Interviewer: The target is chorismate mutase from Streptosporangiales: MSNHSASASPAPRDASTNEEIRRLRGRIDQMDDELAELLERRALVAARVQRLKPVGYFAGRDMRRERELVERMAERAPRLGPERLAAIMGEVISAGLAAAEEEAAHTA

The starting antibody Fv, numbered sequentially along each chain: VH: EVQLVESGGGLVQPGGSLRLSCAASGFTLSKFAIHWVRQAPGKGLEWVASILLGDGDTSYADSVKGRFTISADTSKNTAYLQMNSLRAEDTAVYYCARDGPKGSKDPEELGNYWGQGTLVTVSS VL: DIQMTQSPSSLSASVGDRVTITCRASQSILSYLAWYQQKPGKAPKLLIYSASTLQSGVPSRFSGSRSGTDFTLTISSLQPEDFATYYCQQDYERPATFGQGTKVEIK

Here is the predicted structure of the unmutated complex.
Amino acid sequence: MSNHSASASPAPRDASTNEEIRRLRGRIDQMDDELAELLERRALVAARVQRLKPVGYFAGRDMRRERELVERMAERAPRLGPERLAAIMGEVISAGLAAAEEEAAHTA
Amino acid sequence: EVQLVESGGGLVQPGGSLRLSCAASGFTLSKFAIHWVRQAPGKGLEWVASILLGDGDTSYADSVKGRFTISADTSKNTAYLQMNSLRAEDTAVYYCARDGPKGSKDPEELGNYWGQGTLVTVSS
Amino acid sequence: DIQMTQSPSSLSASVGDRVTITCRASQSILSYLAWYQQKPGKAPKLLIYSASTLQSGVPSRFSGSRSGTDFTLTISSLQPEDFATYYCQQDYERPATFGQGTKVEIK
């Protein structure tokens, strides 16, 4: 029977680190729930805007407004920065447009 | 009956100016978008400018930005295209067109309507 | 700018033929594509918007479809009144851009 190499610190440090990780993940989970709710509300507002837009020349994206939006957001979220925010917001906007388009096709 | 009638085209020298009008009847401009689309002789269609009258949002093609201005006078139910610093490549038939909101339940509001076009010739 | 590439530039077909015109976007435009018909000396007429939705009053022989960035206008049985030039147009982002057009001639 070998009891060698048990000189490492007891589980308390490992348990404390694991508990901190779980706590931080719990905070992130709550933030993700809030983000999902905000994305849903944003998509609903975007769909109402799309219903008011004319068929044709302004139906889709406004890249100048998107750039201005991202610049403002980058001031409030410097850790992400403008390049990452542009990528994120591009996907948010594209998804909202696709959802609004699908909703219009299925509702009379 | 929804109608759009363009006017103001003609012959003008390079560097000159013209103002095109798009007179609307059968609907009130204020809840719609008006577009100017041009077609050079024997060529395809090119979008020029748009105005969304509800919020006053305007947009221009890069080829005309800074030289052309789209506007509207709701009291006359008329949209305008002020064209300055005209070039030979601006020679075209200019159409105005109306689009309506996608979410409307009124079939006439969903309609896409075009005028007959007005010819602009920029030549020495 | 989003470039719209139409093919063919022209075609000749007989009454009753199935005609297919394609349009390719240089980037994703989702379904923000319209098809217009233009007869000589006339303003364009909207046929299809949102890639596949038929405008009111347009005959059901016209249809549109999308596969990724490739869009197709189909006339299932060509009629004499379908002699015209057809344009695709994207309205996904500014500037709105048109394809160069496809002239359909009836033999």

Designer: Every structure and binding effect here is predicted, and none is measured.

Interviewer: In CDR-L3, L:A96 packs against target Y57. What verdict would you give L:A96->L?

Designer: Unfavourable; predicted binding drops, and no reliable pose emerges. Leucine may be too bulky there.

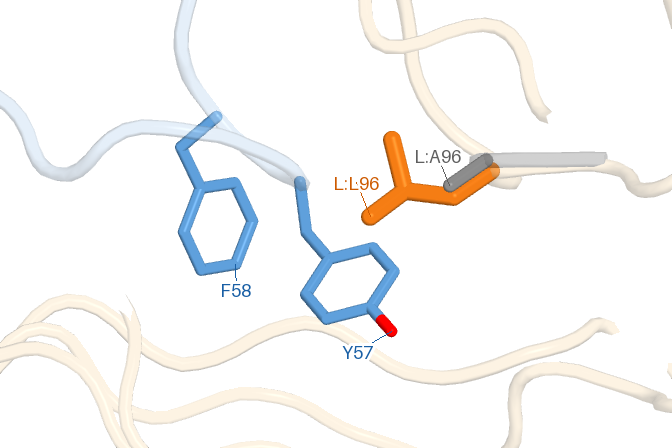
L:A96->L beside target Y57 and F58, with the old side chain gray, the new one orange and target residues blue. Throughout, dashed lines are the polar contacts of just the one model drawn; the discussion ignores those that don't recur across predictions.

Interviewer: H:N112 in CDR-H3 has no stable contact, while L:L30 in CDR-L1 meets target L97. What happens with H:N112->L + L:L30->K?

Designer: Binding likely goes up, making this the current lead. The pose shifts: H:L112 packs against target Y57 and F58, while L:K30 only grazes target E91 and S94. Covering those rings with leucine plausibly helps, though neither substitution is tested alone.

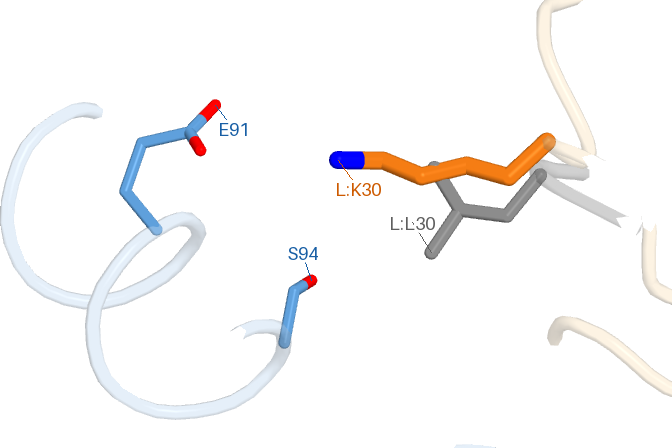
L:L30->K with target E91 and S94.

Interviewer: L:D91 in CDR-L3 rests against target Y57. How would L:D91->E fare?

Designer: Likely far worse than the current lead, with no dependable pose. The longer acid may crowd the target loop.

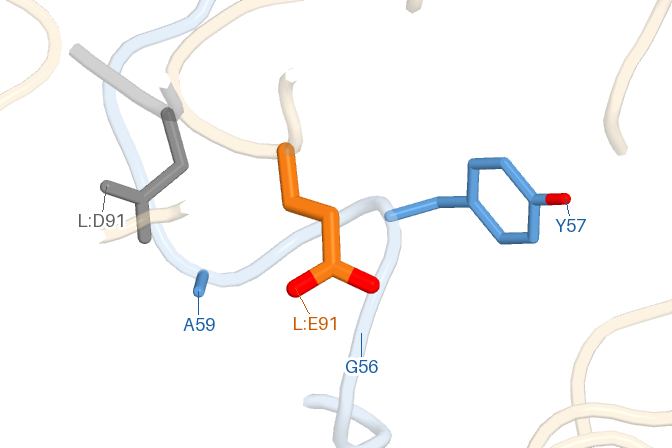
L:D91->E with target G56, Y57 and A59.

Interviewer: In which direction does L:K30->V push binding, given lysine's faint contact with target E91 and S94?

Designer: Downward, in the prediction. Valine reaches target A98, but H:G100 loses its backbone hydrogen bond to target G56. Other contacts form too, so the cause is unclear.

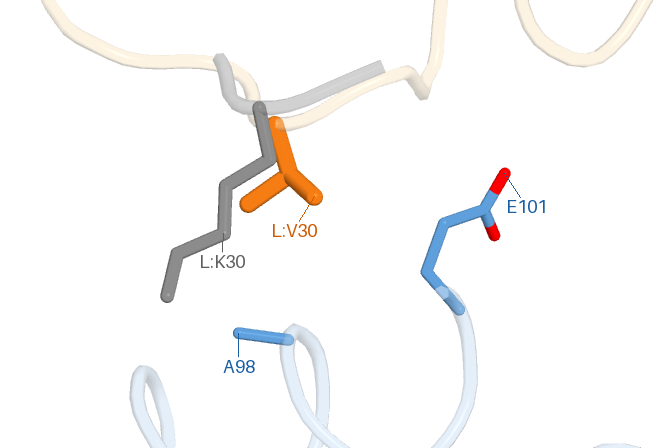
L:K30->V with target A98 and E101.

Interviewer: Framework L:Y49 and L:D91 both touch target Y57. Claim: L:Y49->W + L:D91->S beats the current lead. Agree?

Designer: Disagree; it is predicted to bind worse. Tryptophan keeps that contact, but serine only brushes target Y57, A59 and G60. The bond from H:G100 to target G56 disappears again, which may contribute.

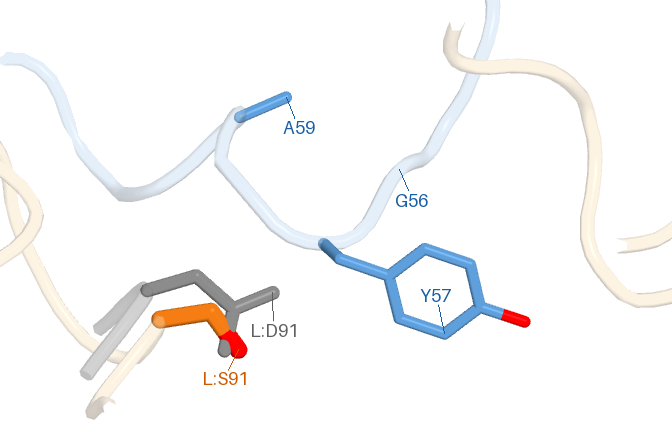
L:D91->S with target G56, Y57 and A59.

Interviewer: H:A33 touches target P54, H:L52 touches target V55, and H:G100 bonds to target G56's backbone. Does H:A33->E + H:L52->E + H:G100->F favour binding?

Designer: It strongly disfavours predicted binding, leaving no credible pose. Acids may suit this nonpolar patch poorly, and phenylalanine may obstruct the backbone pairing.

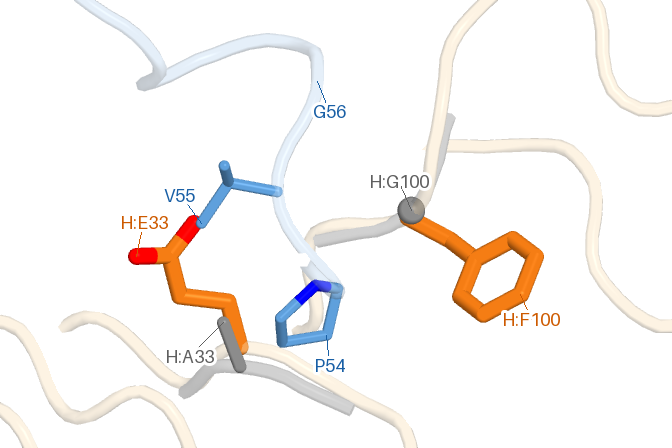
H:G100->F and H:A33->E with target P54, V55 and G56.

Interviewer: H:K102 lies against target G56 and Y57, H:L112 against target Y57 and F58, and L:E93 against target M63. Your verdict on H:K102->S + H:L112->H + L:E93->I?

Designer: Very unfavourable; modelled binding falls sharply, without a trustworthy pose. Stripping hydrophobic cover from target Y57 is one possible cause.

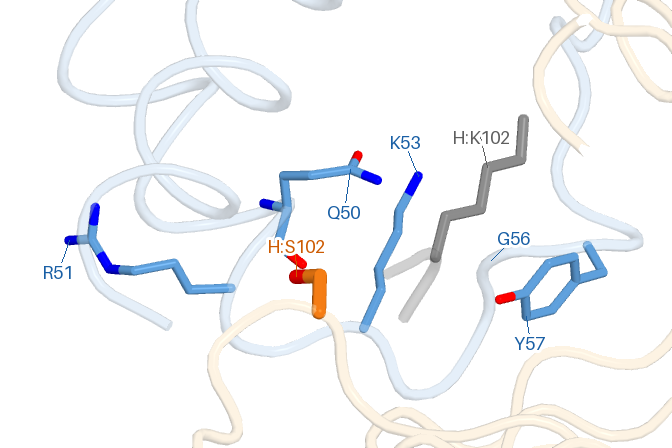
H:K102->S with target R51, G56 and Y57.

Interviewer: L:K30 skims target E91 and S94, L:Y49 meets target Y57, and L:E93 meets target M63. What happens with L:K30->L + L:Y49->W + L:E93->I?

Designer: Binding likely rises, and this becomes the current lead. The restored leucine packs against target S94, and isoleucine against target R61 and M63. Tryptophan spans from target Y57 to helical A104, A105 and A108 just beyond. Broader nonpolar contact probably helps, but the credit cannot be divided.

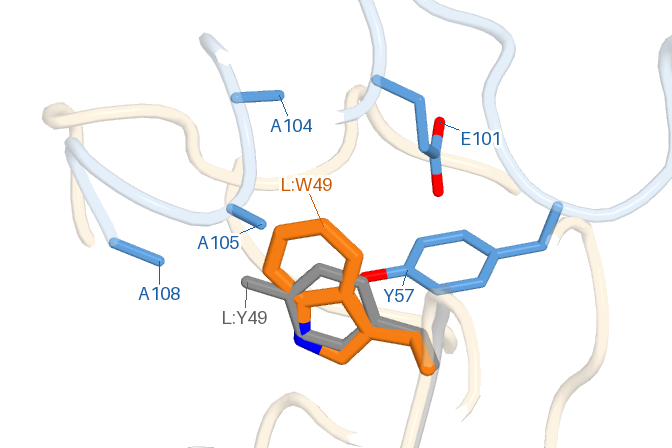
L:Y49->W with target Y57, A104, A105 and A108.

Interviewer: H:P101 touches target P54. H:K102 contacts target G56 and Y57 and forms a salt bridge with target E101, while L:W49 covers target Y57 and those alanines. How would H:P101->R + H:K102->R + L:W49->Y fare?

Designer: Likely worse than the current lead. H:R101 keeps target P54 and H:R102 bonds to target V55's backbone, but the salt bridge goes, and tyrosine misses the alanines. Either loss could matter.

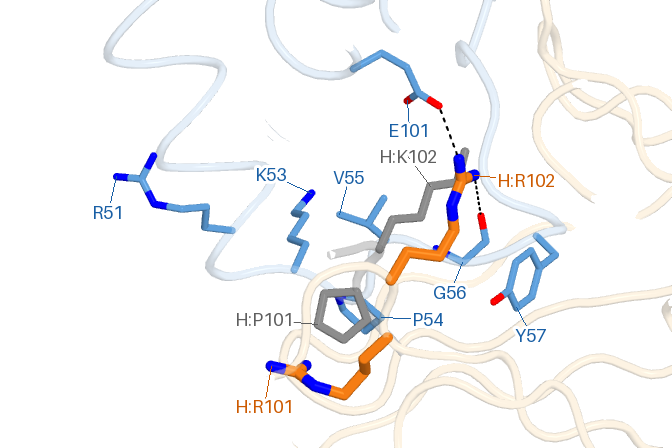
H:K102->R and H:P101->R with target P54, V55, Y57 and E101.

Interviewer: L:Y32 contacts target L97 and E101, L:S50 hydrogen-bonds to target E101, and L:Y92 bonds to and packs against target R61. Which way does L:Y32->L + L:S50->G + L:Y92->R push binding?

Designer: Steeply downward, by prediction, with no convincing pose. The new arginine might repel target R61, and glycine gives up serine's hydroxyl.

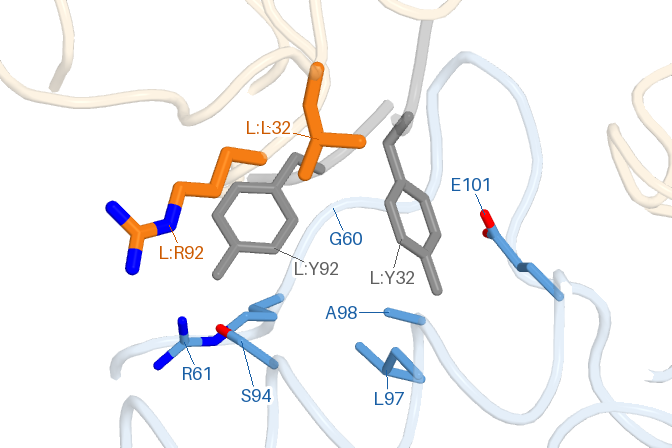
L:Y92->R and L:Y32->L with target R61, L97 and E101.

Interviewer: H:G100 pairs with the backbone of target P54 and G56, L:D91 touches target Y57, and L:Y92 holds target R61. Claim: H:G100->L + L:D91->E + L:Y92->R improves binding. Agree?

Designer: Disagree; it is expected to bind far worse, and its pose is uncertain. L:D91->E is already very damaging alone, so this says little about the others.

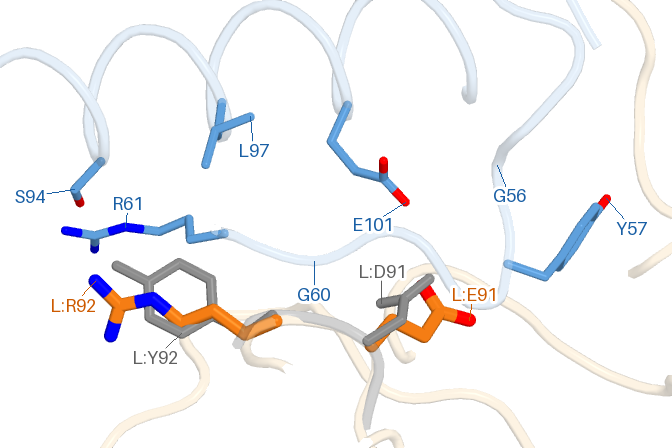
L:Y92->R and L:D91->E with target Y57, R61 and L97.

Interviewer: H:D99 in CDR-H3 hydrogen-bonds to the backbone of target G56, Y57 and F58. L:Y32 meets target L97 and E101, and L:I93 meets target R61 and M63. Does H:D99->Y + L:Y32->W + L:I93->R favour binding?

Designer: It heavily disfavours computed binding, and no pose is reliable. Tyrosine probably cannot reproduce aspartate's compact bonding, although any of the three could contribute.

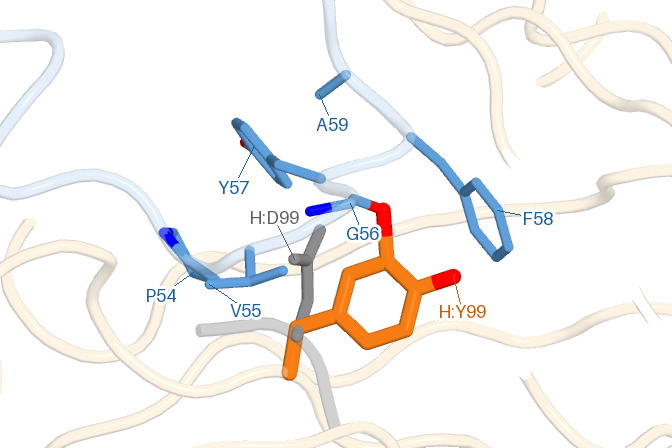
H:D99->Y with target G56, Y57 and F58.

Interviewer: H:K102 pairs with target E101, L:Y32 touches target L97 and E101, and L:Y92 grips target R61. Your verdict on H:K102->F + L:Y32->D + L:Y92->G?

Designer: Very unfavourable; predicted binding plunges, with no settled pose. Removing a positive charge and adding an acid near target E101 may hurt, as may losing the ring against target R61.

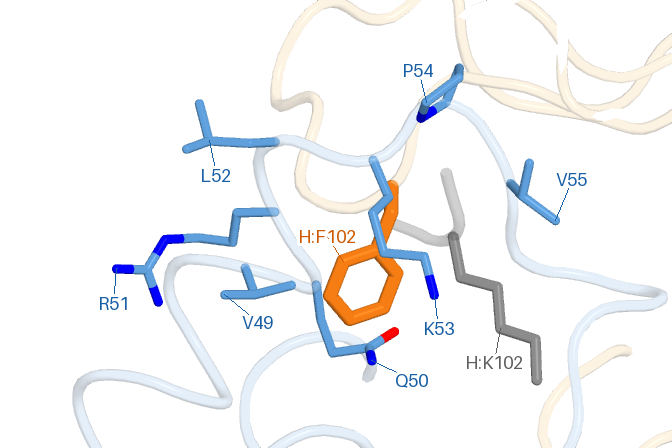
H:K102->F with target R51, K53 and V55.

Interviewer: L:Y32 bonds to target L97's backbone and packs against target L97 and E101. What happens with L:Y32->L alone?

Designer: Binding likely goes up, and this mutant becomes the current lead. Leucine keeps only target E101, but H:K102 now packs against that glutamate too, and L:Y92 reaches target L97. The smaller side chain may let its neighbours settle closer. That points to L:S50->G, L:Y92->R or the combination as the earlier triple mutant's problem.

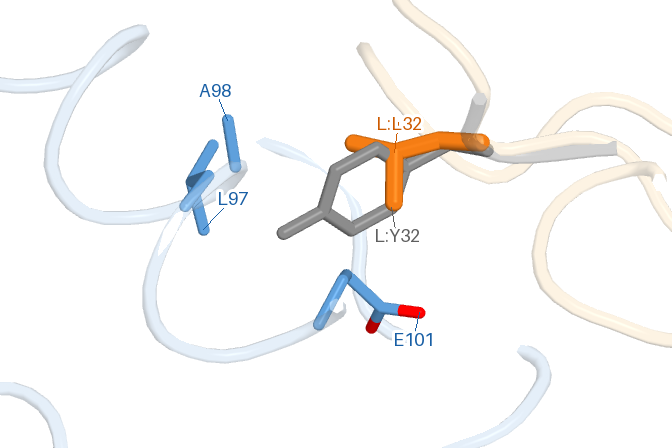
L:Y32->L with target L97, A98 and E101.

Interviewer: L:D91 now only grazes target G56, Y57, A59 and G60. How would L:D91->S fare?

Designer: Likely on par with the current lead, which stays. Serine also makes only faint contact. Given the glutamate result, size seems to matter more than charge, though serine's earlier setback alongside L:Y49->W suggests that context counts.

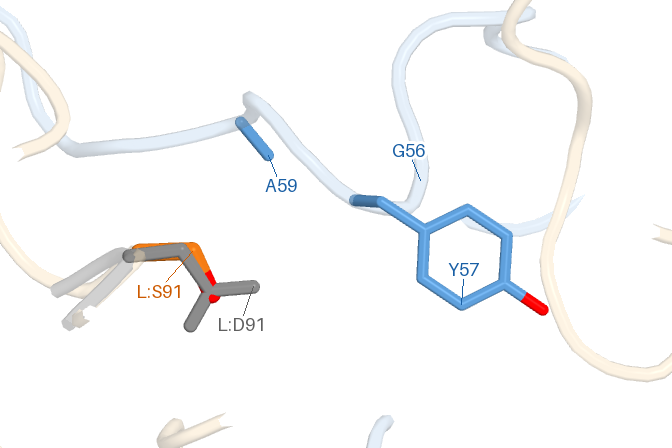
L:D91->S with target G56, Y57 and A59.

Interviewer: H:D99 packs along target V55 to Y57 and bonds to the backbone from G56 to F58. In which direction does H:D99->G push binding?

Designer: Far downward, in the prediction. Glycine scarcely reaches target V55 and G56, the pose shifts, and H:L52 loses target P54 and V55. The aspartate appears to anchor this loop, probably by accepting hydrogen bonds from its backbone amides.

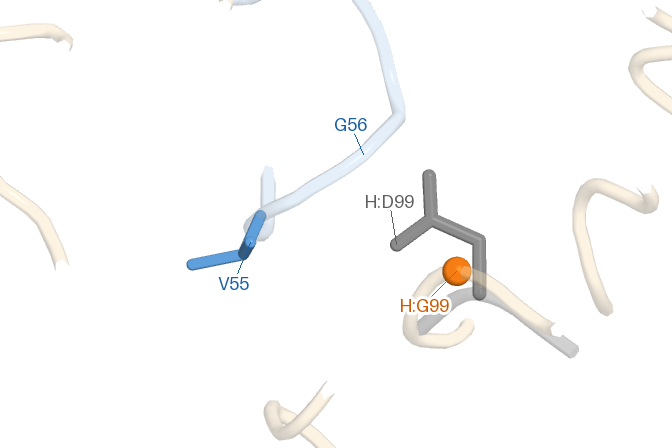
H:D99->G with target V55 and G56.

Interviewer: H:F32 in CDR-H1 just brushes target P54. Claim: H:F32->L is a better binder. Agree?

Designer: Disagree; predicted binding is about equal, so the current lead stays. Leucine is just as peripheral, which probably explains the tolerance.

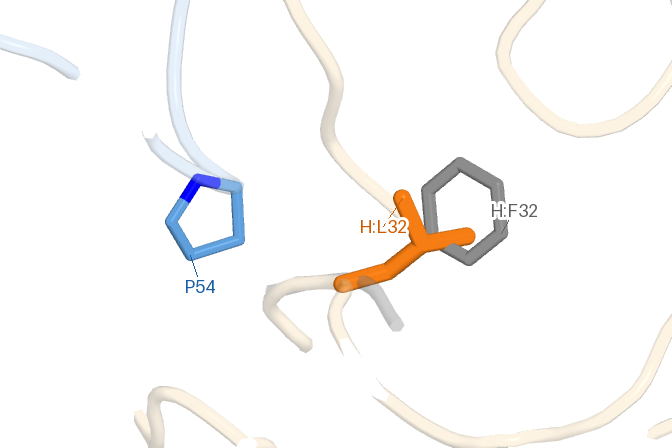
H:F32->L with target P54.

Interviewer: Which design comes out best?

Designer: The one carrying H:N112->L + L:Y32->L + L:Y49->W + L:E93->I. It is predicted to bind far better than the start, with moderate confidence in its interface.

Its sequence: VH: EVQLVESGGGLVQPGGSLRLSCAASGFTLSKFAIHWVRQAPGKGLEWVASILLGDGDTSYADSVKGRFTISADTSKNTAYLQMNSLRAEDTAVYYCARDGPKGSKDPEELGLYWGQGTLVTVSS VL: DIQMTQSPSSLSASVGDRVTITCRASQSILSLLAWYQQKPGKAPKLLIWSASTLQSGVPSRFSGSRSGTDFTLTISSLQPEDFATYYCQQDYIRPATFGQGTKVEIK

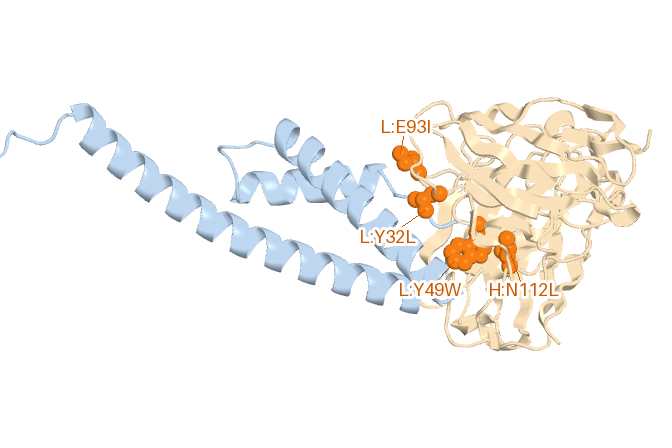
The final complex, with the target pale blue, the binder pale orange and the changed side chains as orange spheres.

Interviewer: What does this target want from a binder?

Designer: The predictions favour a close grip on the target loop from P54 to D62. Aspartate at H:99 has the clearest support, bonding to that backbone alongside glycine at H:100. Target Y57 and F58 take hydrophobic cover from H:L112, L:W49 and nearby framework residues, with the tryptophan extending to the target's alanines.

Around target E101, the predictions favour lysine at H:102 and leucine over tyrosine at L:32. Further along, L:Y92 and L:I93 pack against target R61, and L:R94 forms a salt bridge with target D62. Of the changes kept, only L:Y32->L is supported in isolation.

They argue against enlarging L:A96 or L:D91 and against removing H:D99. More tentatively, since the evidence comes from combined substitutions, avoid bulk at H:100, acids beside target P54 and V55, and replacing L:Y92 or H:K102.